The nanobody covered a mostly helical face of SycN, a type III secretion chaperone from Rhodospirillales, where nonpolar side chains lay between charged residues and the edge of a sheet. No binding was measured: all structures and outcomes here were computed by structure prediction.

Target sequence: MSWFAELVGEFGRSAGIDSLRPGDDGAVQFAFANGDVLFFEEGRDELLVYLLREIPAHEPEIKLRALALCSPERPWPWPVQAGLRGADRLLFLLRLPRREASLSSLEKALDTLLRLHQATRAR

Starting nanobody: QVQLQESGGGLVQPGGSLRLSCAASGFTDDIPSMRWYRQAPGEEREFVAFIFGDGSFTNYADSVKGRFTISRDNGKNTLYLQMNSLKPEDTAVYFCVARDSDGNDSWGQGTQVTVSS

Folding the sequences together gives this model.
């Protein structure tokens, strides 16, 4: 059994998601009631964790703040990447080295992604 | 040391409602995630609901979806479980569980919910 499938299964059981497993594209996704979509993906010796959230298409300040939050000078636990899916969906992505991938680090990564999204709307 | 105290349990008729509370104290940091479990007599503990962060992420066991709502207050010191349309099979001791940033779980003492005619 792969380390990725085992970790995702453990997270799913901890969050009450009995059928959390990789899809046909190899990524795991879970849609929350608020419309956010959480993704897990296995990279080369790393865990990719990213969170997609709908944003207003006509608010460029959110996108500018997202870029600023990705600065390597910021004290996030892991390097932060940001991206867009279409005009109205913002994602942040964290890359966790495989040796750091655990249930607790995954929950910390999720908390970090939530804080990143919140920071784009602060002020 | 994290201390958790559940309250709000009681006896209710089928179709009725109850609101459970979980008061958390002894924290030096934010509580990243909390869960409700329940245990009926002679049964294993069963997952009920999950809430993460400021309440942005929630999930429920299939058996309670649409009837139970997990939430937390603005001060983040109290977690709630609103239980509507209660059924006899919801009868159990309900436990609040908090997971700290190191992954350690703390459990409350439990509060009894009994759904009976």
């Amino acid at each position: 059994m792969s380390w990725f499938a085992e970790l995702v299964g453990e997270f799913g059981r901890s969050a009450g998601i009995d059928s959390l497993r990789p899809g046909d594209d190899g990524a795991v996704q879970f849609a929350f009631a608020n419309g956010d979509v959480l993704f897990f993906e296995e990279g080369r010796d790393e865990l990719l964790v990213y969170l997609l959230r709908e944003i207003p298409a006509h608010e460029p300040e959110i996108k500018l703040r997202a870029l600023a939050l990705c600065s390597p000078e910021r004290p996030w636990p892991w390097p932060v990447q940001a991206g867009l899916r279409g005009a109205d969906r913002l994602l942040f992505l964290l890359r966790l080295p495989r040796r750091e991938a655990s249930l607790s680090s995954l929950e910390k990564a999720l908390d970090t992604l939530l804080r990143l999204h919140q920071a784009t709307r602060a002020r | 040391q994290v201390q958790l105290q559940e309250s709000g349990g009681g006896l209710v008729q089928p179709g009725g409602s109850l609101r459970l509370s979980c008061a958390a104290s002894g924290f030096t940091d934010d509580i990243p995630s909390m869960r409700w479990y329940r245990q009926a007599p002679g049964e294993e503990r069963e997952f009920v609901a999950f809430i993460f962060g400021d309440g942005s992420f929630t999930n429920y066991a299939d058996s309670v979806k649409g009837r139970f709502t997990i939430s937390r207050d603005n001060g983040k010191n109290t977690l709630y479980l609103q239980m509507n349309s209660l059924k006899p099979e919801d009868t159990a001791v309900y436990f609040c569980v908090a997971r700290d940033s190191d992954g350690n779980d703390s459990w409350g003492q439990g509060t009894q919910v009994t759904v009976s005619s």

Numbering runs sequentially along each chain, without an antibody scheme. At the start, the binder's CDR2 laid F52 and F57 against the target's L110 and L114, while binder F47 and F50 covered target A15. Binder R35 and R99 formed salt bridges with target E107. Each design was made from, and compared with, the best design so far.

The first design, F52Y in CDR2, was predicted to bind more loosely than the start. The binder's phenylalanine had rested against target E107, L110, D111 and L114. Tyrosine adds only a hydroxyl, which may have been hard to accommodate there, but the complex could not be modelled reliably enough to tell.

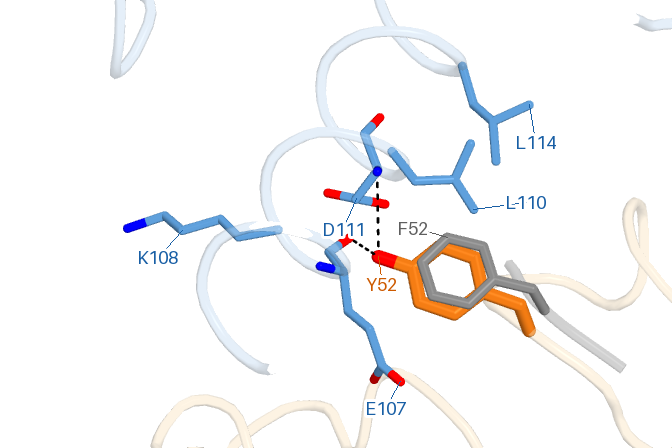
F52Y beside target E107, L110, D111 and L114, with the old side chain gray, the new one orange and target residues blue. Only one of the repeated predictions is pictured each time, with dashes for its possible hydrogen bonds; some don't hold up in repeat predictions, and the text doesn't count them.

With F57L, also in CDR2, predicted binding went up sharply. Leucine kept the ring's contacts with target F32, D36, L110 and L114, giving up L51. Binder T58 gained a backbone hydrogen bond with target A33, and binder F50 reached target F32, although binder R35 lost its bonds to S14 and E107. The smaller side chain may have let CDR2 settle closer to the sheet. This became the best design so far.

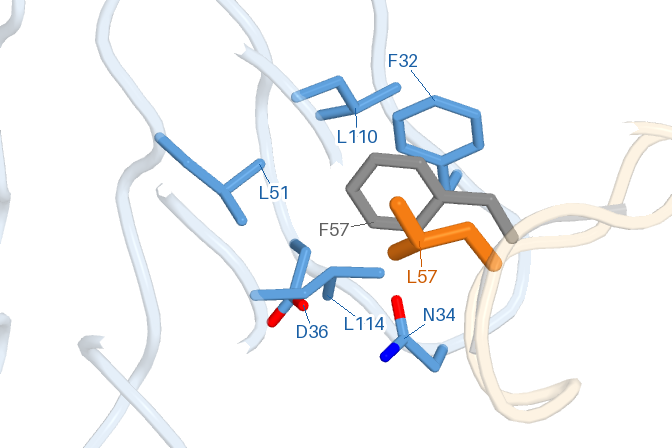
F57L among target F32, D36, L51, L110 and L114.

Given D102E in CDR3, predicted binding stayed level. Both acids only grazed target S104, so the extra length apparently found little to do, though binder R99 added some packing against target E107. The swap was not kept.

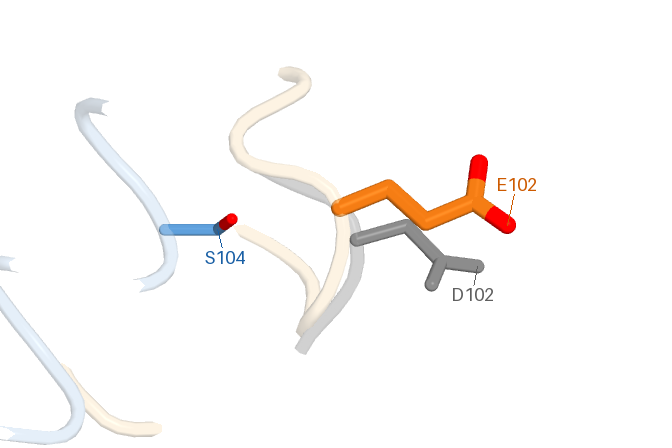
D102E near target S104.

P32R+G103A came out as probably much tighter than the best design so far. In CDR1, proline had only brushed target E107; arginine lay along E107, K108 and D111, forming a salt bridge with D111. In CDR3, glycine had hardly reached target S104, whereas alanine fitted against L103 and S104. Binder S33 lost its hydrogen bond to target E107, and R99 lost touch with L103. A complementary charge and an added methyl could each have helped, and neither was tried alone. Both were carried forward with F57L.

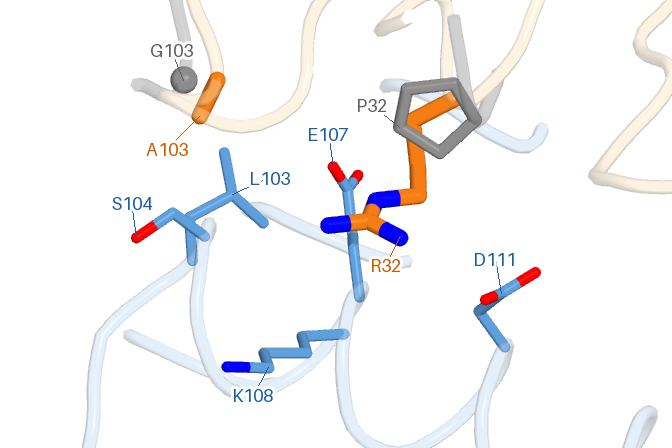
P32R+G103A with target L103, S104, E107, K108 and D111.

With R35H+R99N, expected binding went down steeply. Histidine in CDR1 still touched target S14 and added a hydrogen bond to its backbone. In CDR3, however, the short, neutral asparagine made no lasting contact where arginine had bonded to target S14 and E107. Losing that charge pair was a plausible cause, though the swaps were not separated.

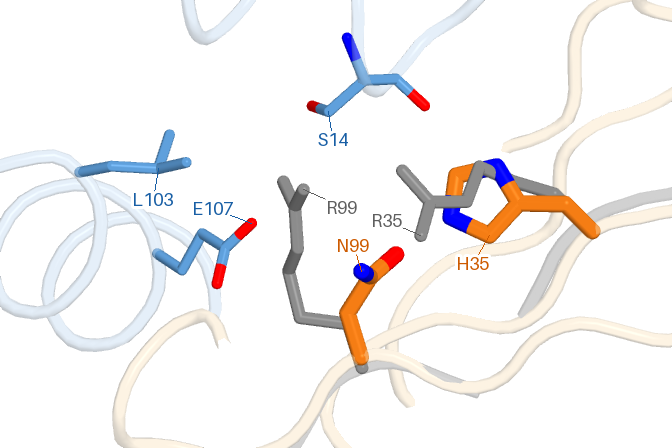
R35H+R99N near target S14, L103 and E107.

Predicted binding dropped heavily given F50I+T58Y, both in CDR2. Isoleucine touched only target A15 where phenylalanine had also covered S14, and tyrosine leaned on target A33 without threonine's backbone hydrogen bond. Binder R32 slipped off target E107 and K108 and came near the like-charged R115. Binder R35 recovered its bonds to S14 and E107, evidently without making up the difference.

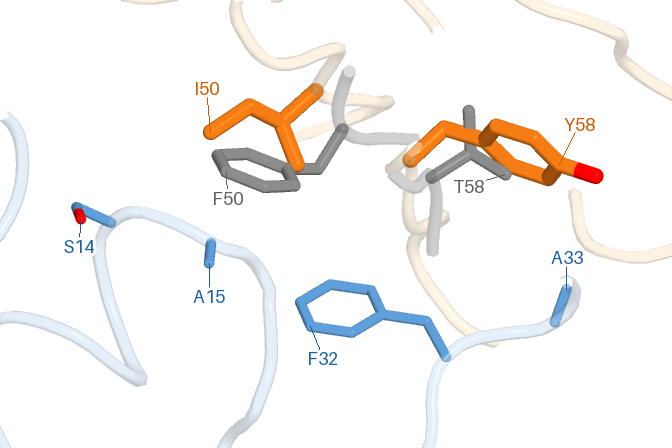
F50I+T58Y with target S14, A15, F32 and A33.

R35H+T58D was probably looser than the best design so far. Histidine traded arginine's packing on target S14 for a hydrogen bond to its backbone. Aspartate lost the backbone pairing with target A33 and only skimmed F32 and A33, perhaps because a charge sat poorly beside these nonpolar residues. Binder D54 also lost its hydrogen bond to target Q118. Either swap could have been responsible.

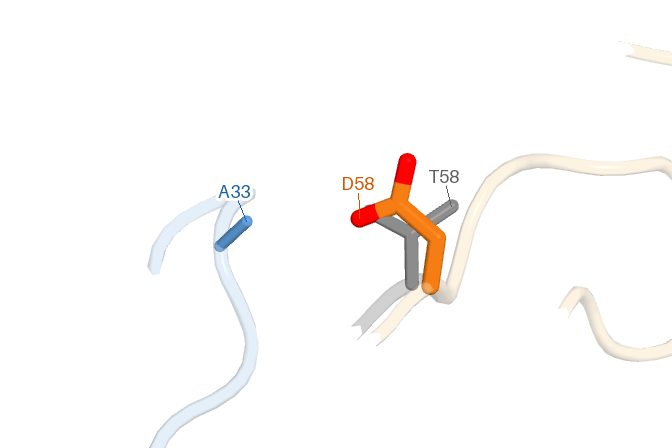
T58D beside target A33.

With T58I alone, modelled binding stayed put. Isoleucine, branched like threonine, preserved the backbone hydrogen bond with target A33 and added side-chain contact there. The threonine hydroxyl therefore seemed dispensable, but the extra packing brought no clear benefit, and T58 was retained.

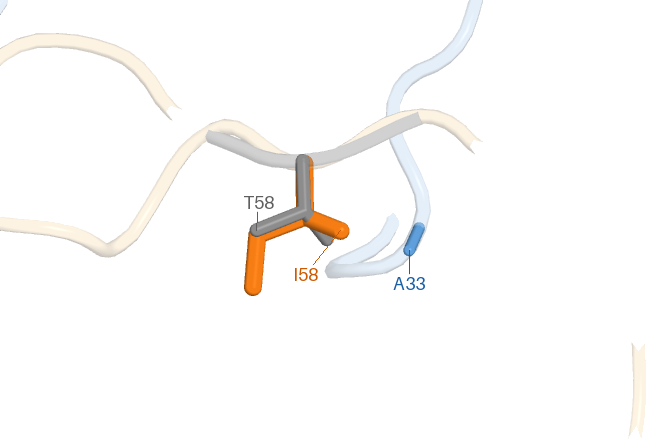
T58I beside target A33.

Given R35G+R99A, expected binding fell a long way. The binder's arginines had both touched target S14, and R99 had paired with E107. Glycine and alanine offer neither the reach nor the charge for this, a reasonable explanation that stayed unconfirmed because no dependable pose emerged.

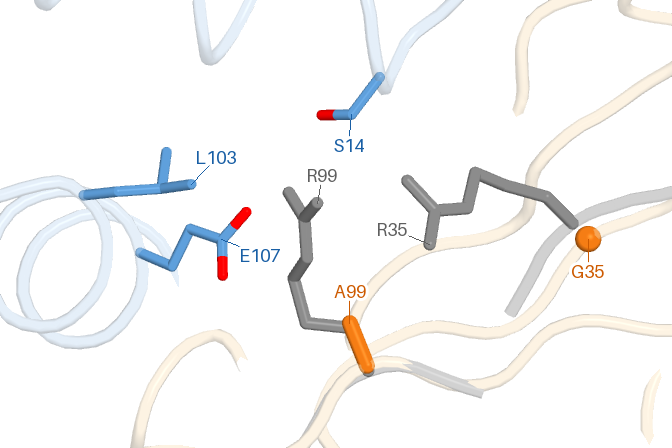
R35G+R99A laid onto the earlier design's pose, near target S14, L103 and E107.

F50S was flagged as probably far looser than the best design so far. Serine scarcely reached target S14 and A15, which the ring had covered. Binder F52 shifted toward target F11, A15 and F32 and away from E107 and D111, as if moving into the vacated space. This suggested that F50 both filled its own site and held its neighbour in position.

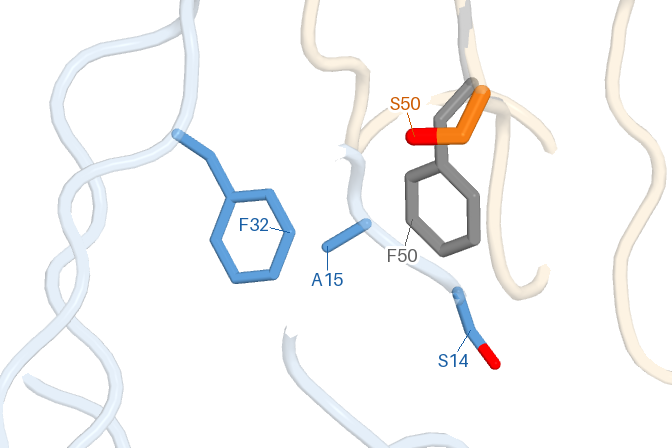
F50S with target S14, A15 and F32.

With F50I+F52P, predicted binding went far down. The pair removed the binder's rings from target S14 and A15 and from the helix carrying L110 and L114. Proline could also have distorted CDR2, but the placement was too uncertain to show any new contacts.

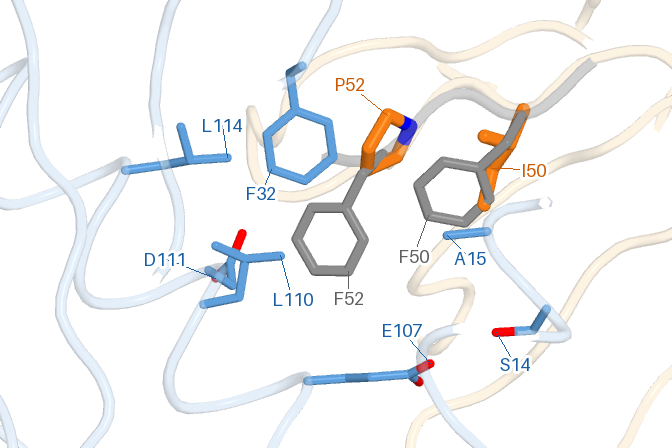
F50I+F52P laid onto the earlier design's pose, with target S14, A15, F32, E107, L110, D111 and L114.

When F52Y was tried again, now alongside L57, R32 and A103, predicted binding dropped sharply. Tyrosine kept target L110 and L114 and hydrogen-bonded to the backbone of E107, but no longer packed against E107 or D111. Binder R32 came off target E107 and K108, and D54 lost Q118. Making room for the hydroxyl seemed to cost more than its bond returned.

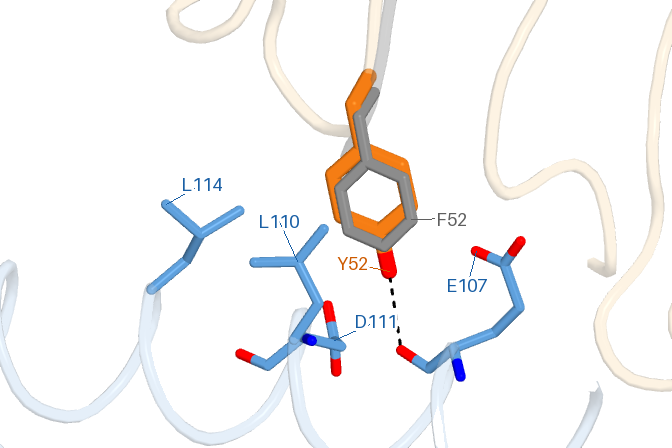
F52Y with target E107, L110, D111 and L114.

T58F+N59I, in CDR2, was probably much looser than the best design so far. Phenylalanine kept the backbone bond with target A33 and lay against A33 and N34. Isoleucine held target F30 and added F32, but lacked asparagine's hydrogen bond to the A15 backbone. That amide may have mattered more than extra nonpolar contact, though the bulk at binder position 58 could also have hurt.

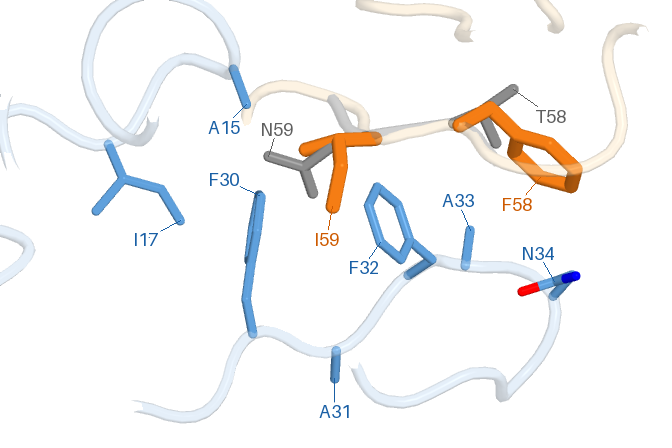
T58F+N59I near target A15, F30, F32, A33 and N34.

With F52V, expected binding went down by a wide margin. Of the target residues under the ring, valine reached only L114, leaving E107, L110 and D111. Binder R32, F50 and D54 also lost contacts. Being nonpolar was apparently not enough here without phenylalanine's length and flat face.

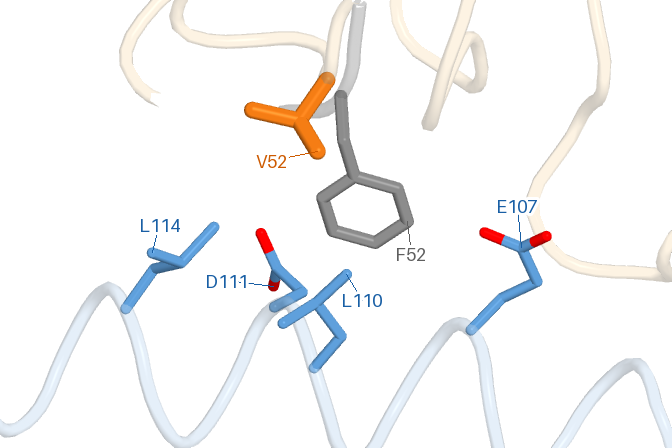
F52V with target E107, L110, D111 and L114.

Given G53S+L57P in CDR2, predicted binding fell steeply. Glycine had sat just at the edge of target D111 and L114, while leucine had spanned F32, D36, L110 and L114. Serine might have crowded the loop, and proline might have bent it and removed that packing; without a trustworthy pose, both remained conjecture.

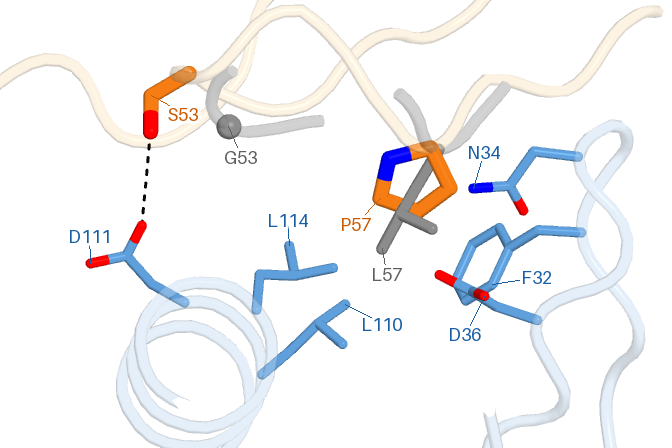
G53S+L57P with target F32, D36, L110, D111 and L114.

F52E+T58F came out as probably far looser than the best design so far. Glutamate replaced a ring that had lain between target E107 and D111, so charge repulsion was a likely factor. The complex had no well-defined arrangement, leaving it unknown whether binder position 58 still paired with target A33.

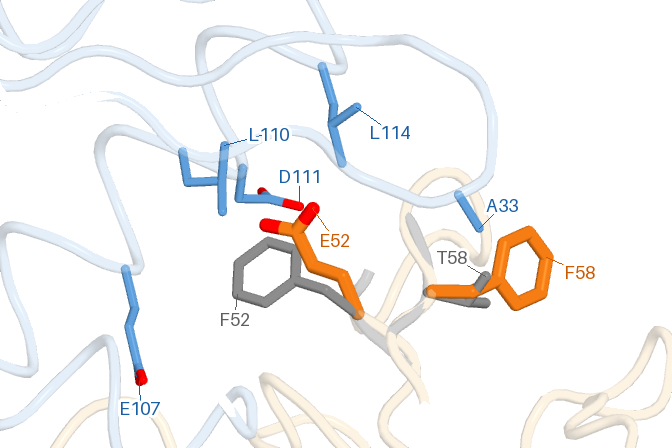
F52E+T58F laid onto the earlier design's pose, with target A33, E107, L110, D111 and L114.

With S101T in CDR3, modelled binding stayed about the same. Serine and threonine each made only glancing contact with target S104, consistent with a position at the rim of the interface. The swap was not kept.

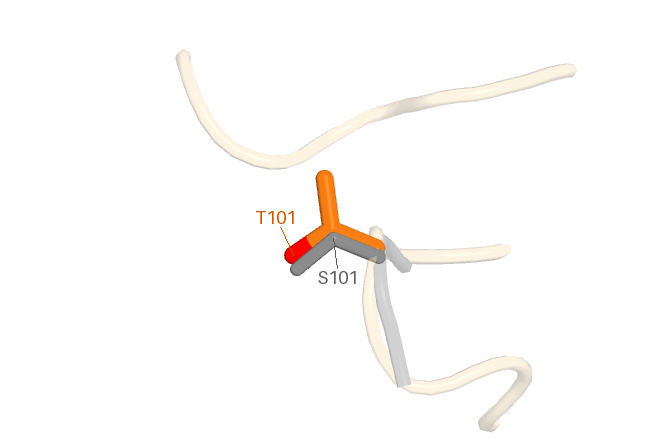
S101T, with no target residue close enough to be drawn.

The best design overall was P32R+F57L+G103A. It was predicted to bind far more tightly than the start, with a confidently modelled interface.

Final nanobody: QVQLQESGGGLVQPGGSLRLSCAASGFTDDIRSMRWYRQAPGEEREFVAFIFGDGSLTNYADSVKGRFTISRDNGKNTLYLQMNSLKPEDTAVYFCVARDSDANDSWGQGTQVTVSS

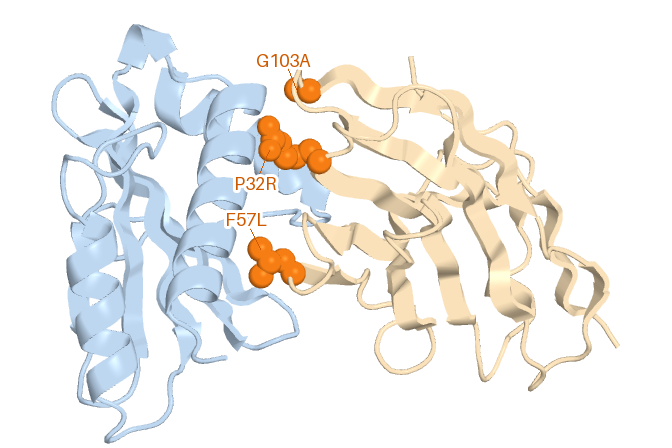
The final complex, with the target pale blue, the binder pale orange and the side chains changed from the start as orange spheres.

The predictions favored a nonpolar CDR2 core of closely matched shapes: phenylalanine at binder position 50 over target S14 and A15, phenylalanine at 52 against L110 and L114, and leucine at 57 between those leucines and target F32. Around it they favored positive charge facing the target's acids, with binder R32 at D111 and R99 at E107, and a small alanine at 103 against target L103 and S104, although these were only tested in pairs. The leading design also kept binder R35 against target S14 and hydrogen bonds from binder D54 to Q118, T58 to the A33 backbone and N59 to the A15 backbone. Conservative swaps at binder positions 58, 101 and 102 made little predicted difference. The clearest things to avoid were serine at 50 and either a smaller side chain or an added hydroxyl at 52. Evidence from paired swaps also argued against prolines in CDR2, an acid at 52, an acid or aromatic ring at 58, and removing the arginines at 35 and 99.